# Antibody recognition of a charged sheet on a phage head-tail joining protein

The site studied on the head-tail joining protein of an unclassified Caudoviricetes phage posed a problem of mixed chemistry. Its strands and loops placed arginines and glutamates among hydrophobic side chains, so an antibody Fv had to accommodate both signs of charge while covering nonpolar surface.

Target sequence: MAQEEFYLPGNLTGIATSGQFNGPEEDSEASVIYEHERCVAAWLEYTLENEGVSTTRRIQILPQPRNALSHSILPAGAKYRLIANVGNRGFFRGRIIY

Starting Fv: VH: EVQLVESGGGLVQPGGSLRLSCAASGFTFSEYIMSWVRQAPGKGLEWVSVIYVSGDTYYADSVKGRFTISRHNSKNTLYLQMNSLRAEDTAVYYCARSYLSMDVWGQGTTVTVSS VL: DIVMTQSPSFLSASVGDRVTITCRASQGISKYLAWYQQKPGKAPKLLIYAASFLESGVPSRFSGSGSGTEFTLTISSLQPEDFATYYCQQDGSDDTWTFGQGTKLEIK

Backbone model:
Amino acid sequence: MAQEEFYLPGNLTGIATSGQFNGPEEDSEASVIYEHERCVAAWLEYTLENEGVSTTRRIQILPQPRNALSHSILPAGAKYRLIANVGNRGFFRGRIIY
Amino acid sequence: EVQLVESGGGLVQPGGSLRLSCAASGFTFSEYIMSWVRQAPGKGLEWVSVIYVSGDTYYADSVKGRFTISRHNSKNTLYLQMNSLRAEDTAVYYCARSYLSMDVWGQGTTVTVSS
Amino acid sequence: DIVMTQSPSFLSASVGDRVTITCRASQGISKYLAWYQQKPGKAPKLLIYAASFLESGVPSRFSGSGSGTEFTLTISSLQPEDFATYYCQQDGSDDTWTFGQGTKLEIK
Repeated sequence: MAQEEFYLPGNLTGIATSGQFNGPEEDSEASVIYEHERCVAAWLEYTLENEGVSTTRRIQILPQPRNALSHSILPAGAKYRLIANVGNRGFFRGRIIY
Repeated sequence: EVQLVESGGGLVQPGGSLRLSCAASGFTFSEYIMSWVRQAPGKGLEWVSVIYVSGDTYYADSVKGRFTISRHNSKNTLYLQMNSLRAEDTAVYYCARSYLSMDVWGQGTTVTVSS
Repeated sequence: DIVMTQSPSFLSASVGDRVTITCRASQGISKYLAWYQQKPGKAPKLLIYAASFLESGVPSRFSGSGSGTEFTLTISSLQPEDFATYYCQQDGSDDTWTFGQGTKLEIK
């Protein structure tokens, strides 16, 4: 299984984003295994390019107690990042396993 | 190399106090949840306390009001202040880093509470 | 507090056996369960997190399953180095991280 690790520290503006990463080479089911403090919302965002047209979608990750788990099918050929609304002194951290 | 090294264990009388330290290295200490777990001789693991990145703390009922977890992020050190010690607090005390679960443990330090 | 009950408390088995240890939570914890291995005189070692995911460096003969209140750890073919005590632990609550009582696995 491939995996991607992420860490999104909270800040005064409340919005944090990860760097981009390439997802799977084929459409794949994924597990997002995460922990957080003071996170009110999070998403896995991806962008597909098709014939010069860029489409952006967000998969919601429900902010749950520590070690919450979320499943998604990740489309092949997209660029991915995590976005979280994380309060100051909080964080959103974990792994994407696909 | 990620390491945790506990210190400060020893022999203490009932009602006494002791402060445990856990020195962390090989990772960005301030970004991790840290905890204490103890194990009485011949017994199982017992979670003691946790300190979150936010600074929030929680305790097992058996130690609430007597033990205090704290951290000094610039010194990469976790602490456990133990007051009003009882014989049943006799154990090996481990510190642990949490990343999704307790993925790194120290070697433990022994606390003996005895007359 | 969430009480974690392991079964059995003691298990005798031979090298090559398939071994299953169960852990039951007193209330639902979704998949927020970890398994640890501990050998005498050593610190515990994380085996499984989030009920079913292997920690890095853990042999593939270990597997975990379950959700809600019932969880299992399986060793598909027991090796000599697997004789140890095994603990489950819940972290589905922010304010308690309780362990099961442990399962001691000994050579038959």

All structures and effects on binding were computed, and none was measured. Binder residues carry H: or L: for the heavy or light chain and are numbered sequentially along each; target residues have no prefix. Each design was made from the incumbent, the best design up to that point.

## Design 1: L:p.Tyr49Ser

Serine at framework position L:49 gave a far poorer predicted binder than the starting Fv. The tyrosine had lain against Ile33 and Arg95 and hydrogen-bonded to the arginine. The variant could not be placed reliably, probably because serine kept a hydroxyl but lacked the ring's surface and reach.

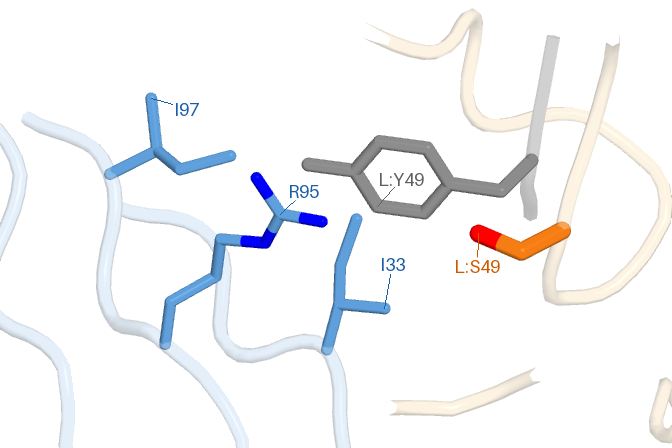
L:p.Tyr49Ser beside Ile33, Arg95 and Ile97, with the old side chain gray, the new one orange and target residues blue. Throughout, dashed lines are the polar contacts of just the one model drawn; the text follows the consensus of the predictions, so the two can differ.

## Design 2: H:p.Ser98Asp

Aspartate at H:98 in CDR-H3 left predicted binding about unchanged. A hydrogen bond to Arg66 became a salt bridge, but the new carboxylate also lay near Glu35. Attraction and repulsion plausibly cancelled, and serine stayed.

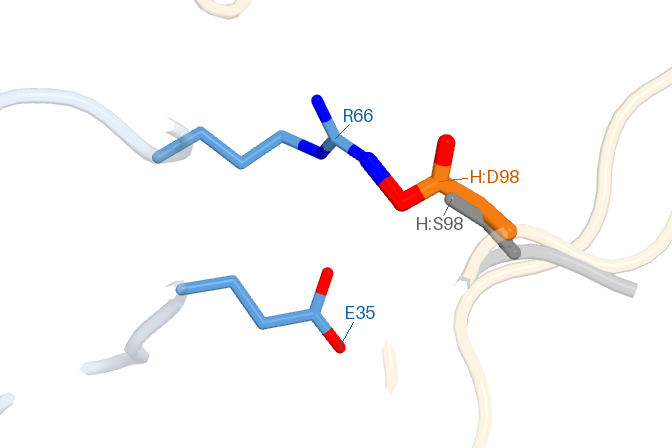
H:p.Ser98Asp with Glu35 and Arg66.

## Design 3: H:p.Glu31Asp

Shortening H:Glu31 in CDR-H1 to aspartate made a poorer predicted binder. Glutamate had touched Tyr7 and engaged Arg93 through a salt bridge and a backbone hydrogen bond. Keeping the charge was evidently insufficient, although without a dependable model of the variant the cause remained open.

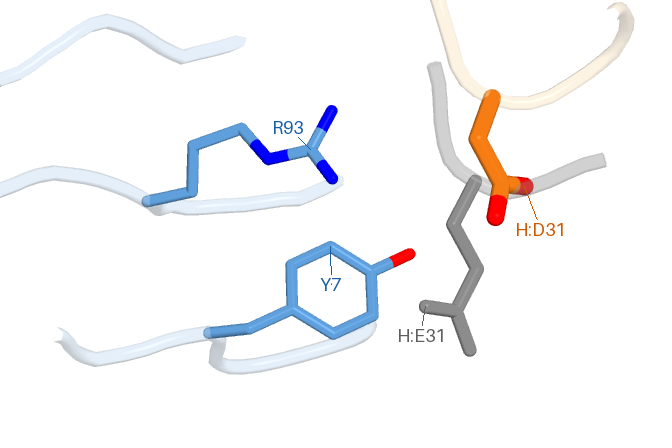
H:p.Glu31Asp near Tyr7 and Arg93.

## Design 4: H:p.Tyr52Ser/L:p.Tyr49Trp

Serine at H:52 in CDR-H2, paired with tryptophan at L:49, produced a far poorer predicted binder. H:Tyr52 had rested on Glu37, and L:Tyr49 on Ile33 and Arg95. No convincing complex emerged. Tryptophan may have been too bulky or missed the tyrosine's hydrogen bond, but neither swap could be blamed alone.

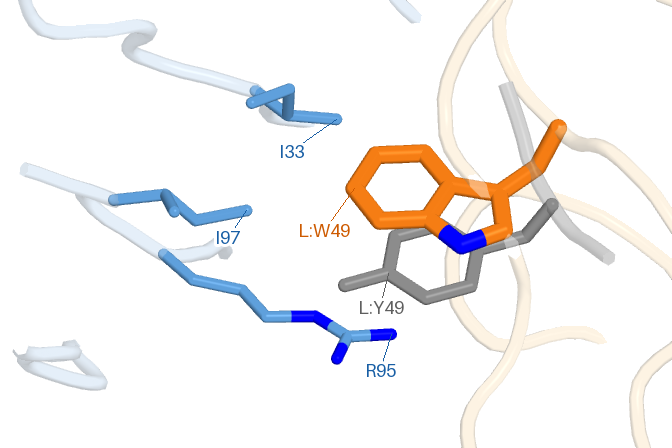
L:p.Tyr49Trp beside Ile33, Arg95 and Ile97.

## Design 5: H:p.Val53Tyr/H:p.Leu100Asp

With tyrosine at H:53 and aspartate at H:100, the Fv was a much poorer predicted binder. H:Val53 in CDR-H2 had touched Phe91, while H:Leu100 in CDR-H3 had nestled among Ile33, Tyr34, Glu35 and Arg95. They had also made backbone hydrogen bonds to Glu37 and Glu35, respectively. The variant's placement was uncertain; crowding by the ring or burial of an acid near Glu35 could have been responsible.

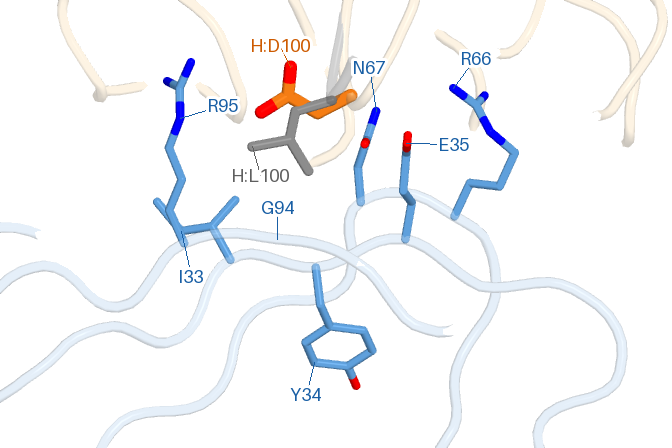
H:p.Leu100Asp superimposed on the earlier design's pose, among Ile33, Tyr34, Glu35 and Arg95.

## Design 6: L:p.Gly92Tyr

Tyrosine at L:92 in CDR-L3 yielded a better predicted binder, which became the incumbent. Neither residue touched the target persistently, and H:Ser98 and L:Trp97 lost their contacts with Arg66. The contacts therefore did not explain the gain, though replacing a flexible glycine might have restrained the loop.

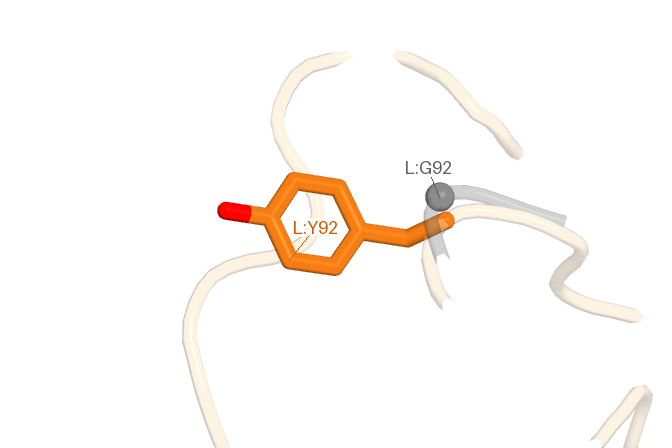
L:p.Gly92Tyr, with no target residue near enough to be drawn.

## Design 7: L:p.Ser30Lys/L:p.Tyr32Thr

Lysine at L:30 and threonine at L:32, both in CDR-L1, made a better predicted binder and were carried forward. Lysine reached Pro65, whereas serine had made no lasting contact. Threonine lay against Asn67, replacing a tyrosine that had leaned on Arg66 and hydrogen-bonded to its backbone. L:Phe53 also gained contact with Leu69. The light chain seemed to fit better, but the credit belonged to the pair.

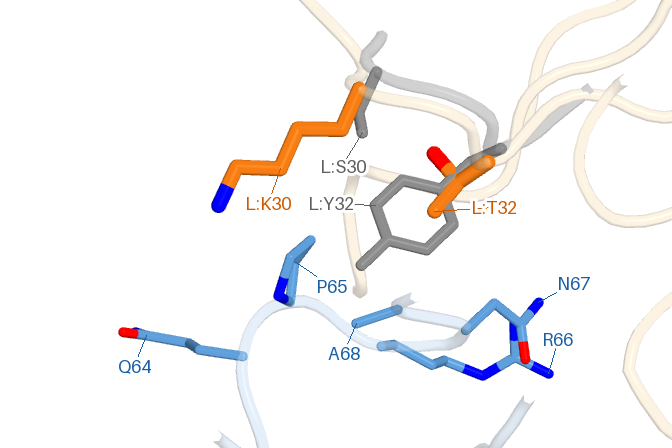
L:p.Ser30Lys/L:p.Tyr32Thr along Pro65, Arg66 and Asn67.

## Design 8: H:p.Leu100Lys

Lysine at H:100 gave a far poorer predicted binder than the new incumbent. Leucine had fitted against Ile33, Tyr34, Glu35 and Arg95, with backbone hydrogen bonds to Glu35 and Asn67. The variant had no trustworthy binding geometry. Despite its charged neighbors, this position appeared to need hydrocarbon, perhaps because stripping water from an ammonium group cost too much.

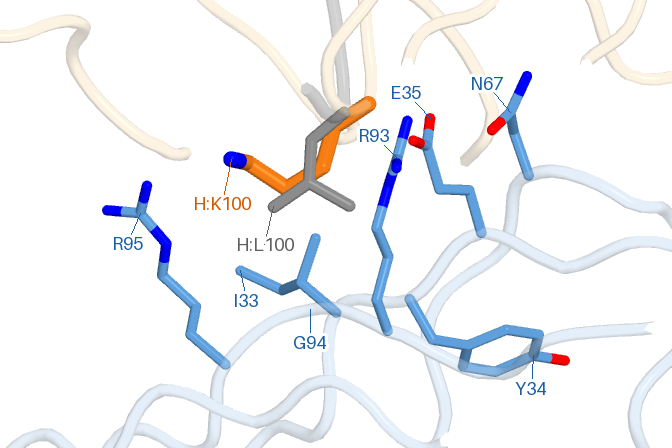
H:p.Leu100Lys among Ile33, Tyr34, Glu35 and Arg95.

## Design 9: H:p.Glu31Ser/H:p.Gly55Glu

Serine at H:31 with glutamate at H:55 made a comparable predicted binder, and the incumbent stood. Serine gave up Tyr7 but kept the backbone hydrogen bond to Arg93, while H:55 in CDR-H2 remained without a steady partner. H:Val53 gained packing against Glu37, and H:Ile33 lost Phe91. The acid at H:31, which formed no salt bridge in this incumbent, seemed dispensable in this combination.

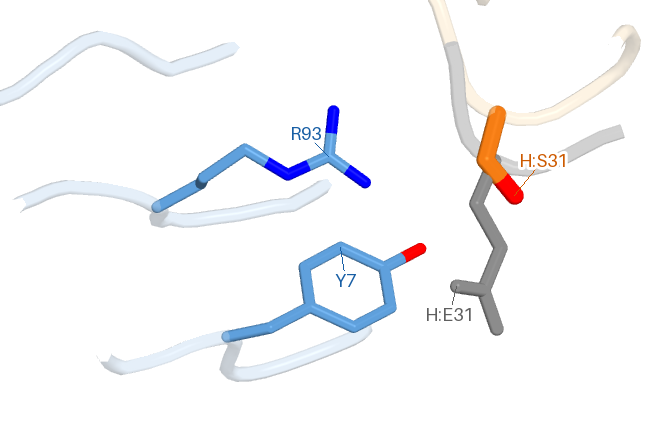
H:p.Glu31Ser near Tyr7 and Arg93.

## Design 10: L:p.Phe53Leu

Leucine at L:53 in CDR-L2 resulted in a poorer predicted binder. Phenylalanine had spanned Ser31, Ile33, Leu69 and Ile97, whereas leucine reached only the isoleucines. The broad, flat ring probably covered this patch better than a branched chain could.

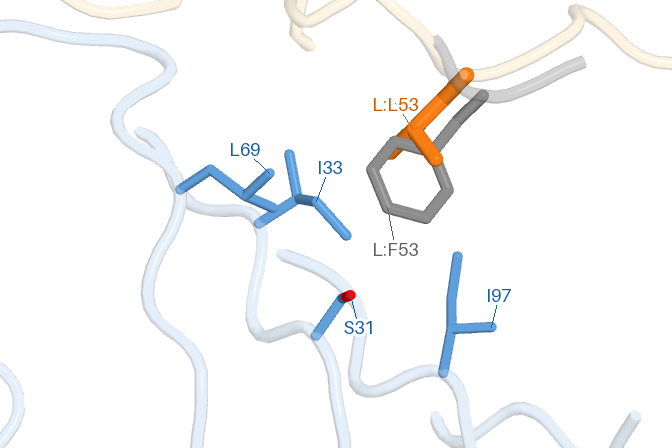
L:p.Phe53Leu with Ser31, Ile33, Leu69 and Ile97.

## Design 11: L:p.Tyr92Phe

Removing the hydroxyl of L:Tyr92 made little difference to predicted binding. The tyrosine had by now settled against Pro65, while phenylalanine held no steady contact. That contact apparently mattered little, and tyrosine stayed.

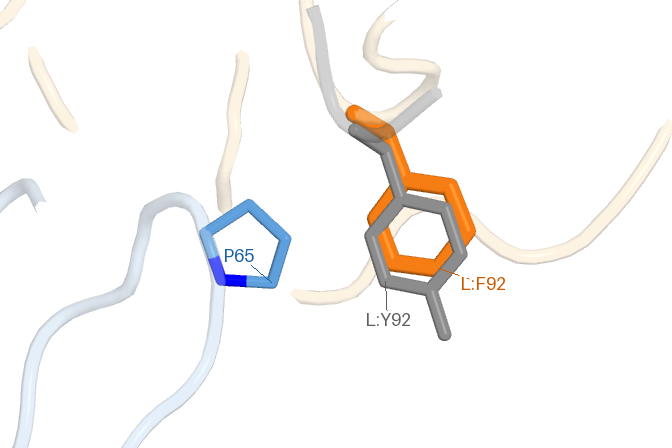
L:p.Tyr92Phe near Pro65.

## Design 12: H:p.Tyr52Leu

Leucine at H:52 gave a similar predicted binder and was not adopted. It kept the tyrosine's contact with Glu37 but lost Arg66, while H:Leu100 gained Gly94. An aromatic ring seemed unnecessary here.

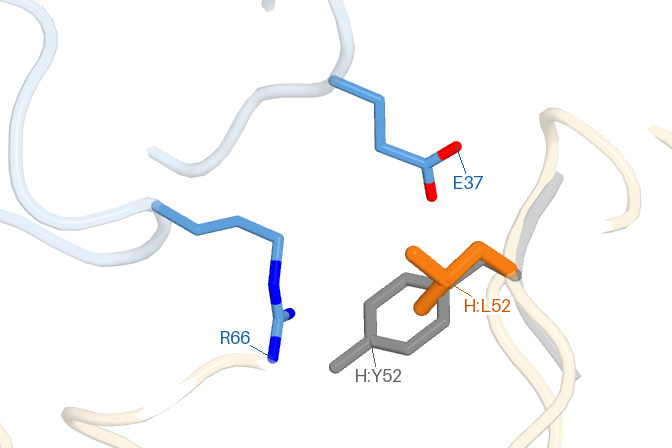
H:p.Tyr52Leu with Glu37 and Arg66.

## Design 13: H:p.Tyr32Phe

Phenylalanine at H:32 in CDR-H1 left the prediction level and the incumbent in place. Either ring lay against Arg93, suggesting that the hydroxyl added little.

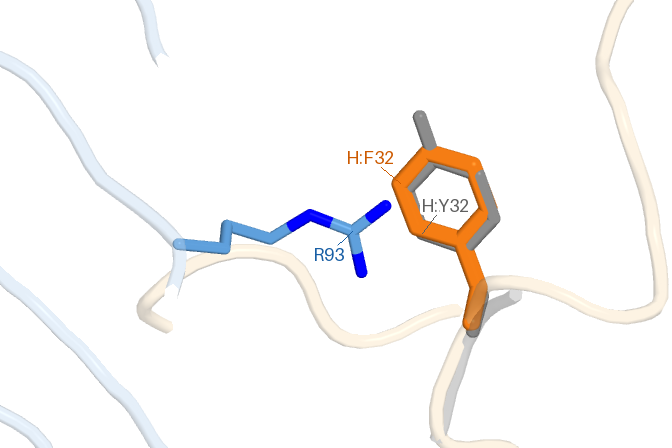
H:p.Tyr32Phe beside Arg93.

## Design 14: L:p.Lys31Arg/L:p.Thr96Gly

Arginine at L:31 and glycine at L:96 produced a roughly equivalent predicted binder, and neither was kept. In CDR-L1, arginine touched Leu69 as the similarly long lysine had. In CDR-L3, neither threonine nor glycine steadily engaged the target.

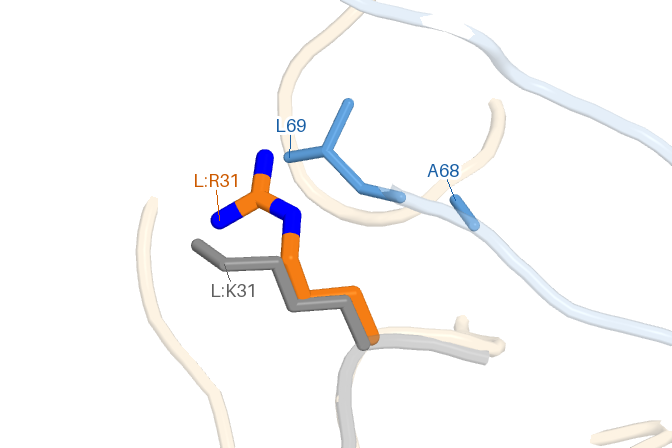
L:p.Lys31Arg near Ala68 and Leu69.

## Design 15: H:p.Ser54Asp

Aspartate at H:54 in CDR-H2 was about neutral for predicted binding, so serine remained. The backbone hydrogen bond to Glu37 survived, but the side-chain bond gave way to contact between like charges. New packing and a salt bridge with Arg38 may have compensated. Elsewhere, H:Val53 and H:Leu100 gained packing, while H:Ile33 lost Phe91 and L:Phe53 lost Leu69.

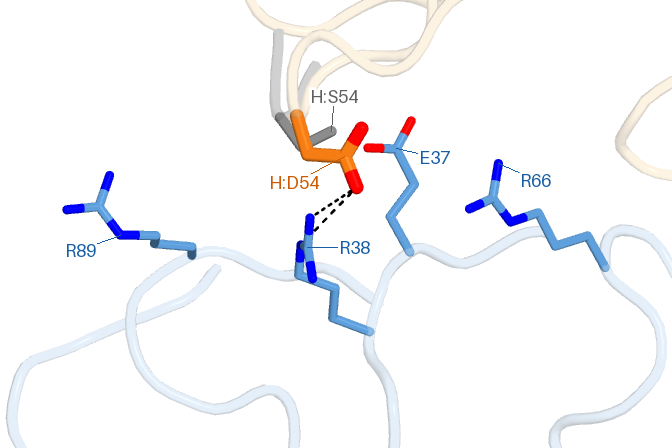
H:p.Ser54Asp with Glu37, Arg38, Arg66 and Arg89.

## Design 16: H:p.Asp56Leu

Leucine at H:56 in CDR-H2 made a comparable predicted binder and was set aside. Aspartate had only grazed Arg38, and leucine found no lasting partner, as might be expected at the rim. Contacts along Pro65, Arg66 and Asn67 rearranged without evident net effect.

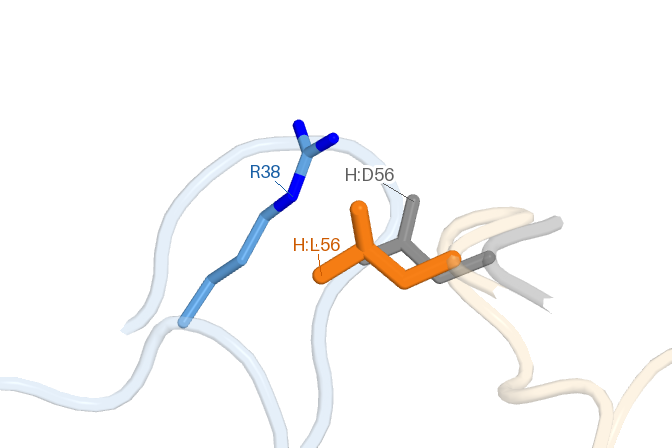
H:p.Asp56Leu near Arg38.

## Design 17: L:p.Asp91Thr

Threonine at L:91 in CDR-L3 gave a better predicted binder, which took over as incumbent. It preserved the hydrogen bond to Asn67 while surrendering a salt bridge with Arg66. H:Leu100 gained Gly94, but that had also happened in neutral designs. The contacts offered no clear explanation; possibly an uncharged hydroxyl was cheaper to bury than a carboxylate.

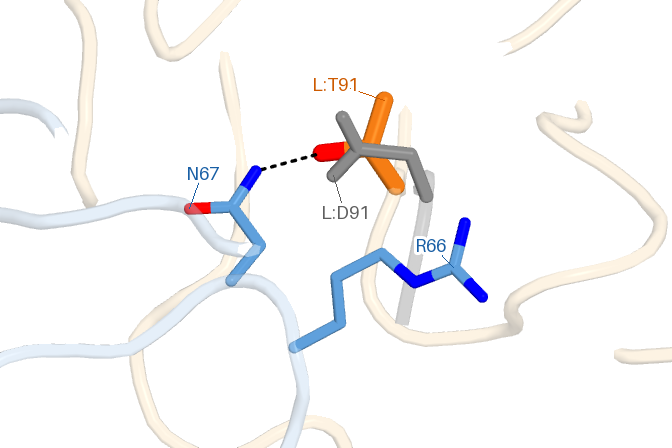
L:p.Asp91Thr beside Arg66 and Asn67.

## Design 18: H:p.Tyr32Arg/L:p.Phe53Tyr

Arginine at H:32 with tyrosine at L:53 made a far poorer predicted binder. The arginine still lay against Arg93, now bringing positive charges together. The tyrosine hydrogen-bonded to Ser31 and kept Ile33 and Ile97, but lost Leu69. H:Tyr99 also lost its hydrogen bond to Glu5, and H:Leu100 its contact with Gly94. Repulsion was a plausible cause, though the swaps were not tested separately.

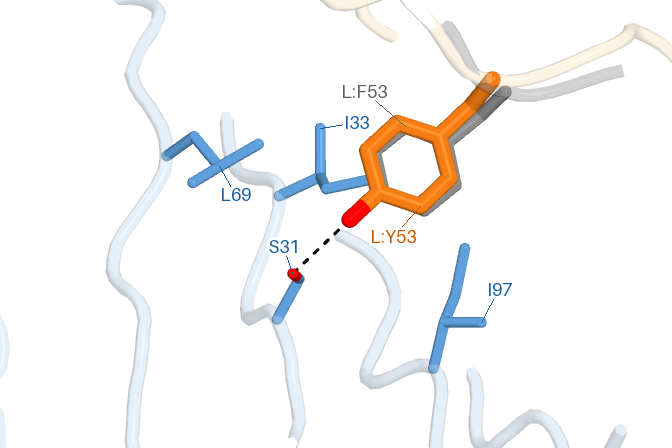
L:p.Phe53Tyr with Ser31, Ile33, Leu69 and Ile97.

## The resulting Fv: L:p.Ser30Lys/L:p.Tyr32Thr/L:p.Asp91Thr/L:p.Gly92Tyr

Design 17, which included the swaps of designs 6 and 7, was the best overall. It was a far better predicted binder than the starting Fv, with a confidently modelled interface.

Final Fv: VH: EVQLVESGGGLVQPGGSLRLSCAASGFTFSEYIMSWVRQAPGKGLEWVSVIYVSGDTYYADSVKGRFTISRHNSKNTLYLQMNSLRAEDTAVYYCARSYLSMDVWGQGTTVTVSS VL: DIVMTQSPSFLSASVGDRVTITCRASQGIKKTLAWYQQKPGKAPKLLIYAASFLESGVPSRFSGSGSGTEFTLTISSLQPEDFATYYCQQTYSDDTWTFGQGTKLEIK

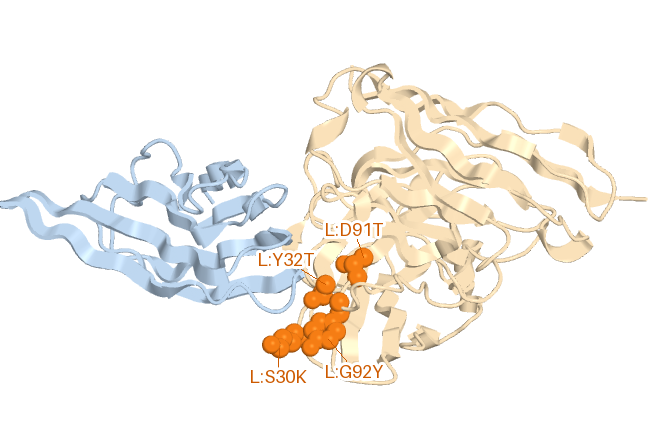
The whole final complex, with the target pale blue, the binder pale orange and side chains that differ from the start as orange spheres.

## What the predictions favored

The modelled interface centered on CDR-H3, where H:Tyr99 lay along Arg93, Gly94 and Arg95 and hydrogen-bonded to Glu5, and H:Leu100 sat against Ile33, Tyr34, Glu35 and Arg95. The predictions favored leucine at H:100, tyrosine at L:49 and phenylalanine at L:53, all converging on Ile33. Nearby, L:Glu55 paired with Arg95, although it, like H:Tyr99, was never varied.

On one flank, H:Val53 and H:Ser54 hydrogen-bonded to Glu37, H:32 accepted tyrosine or phenylalanine, and H:52 accepted tyrosine or leucine. On the other, facing Pro65 through Asn67, the predictions favored L:Lys30 together with L:Thr32, a neutral hydrogen-bonding threonine at L:91 and an aromatic ring at L:92.

They disfavored charge at H:100, smaller side chains at L:49 and L:53, aspartate at H:31 and, less certainly, arginine at H:32. Acids introduced beside the target's arginines brought no predicted benefit where a target glutamate also lay close.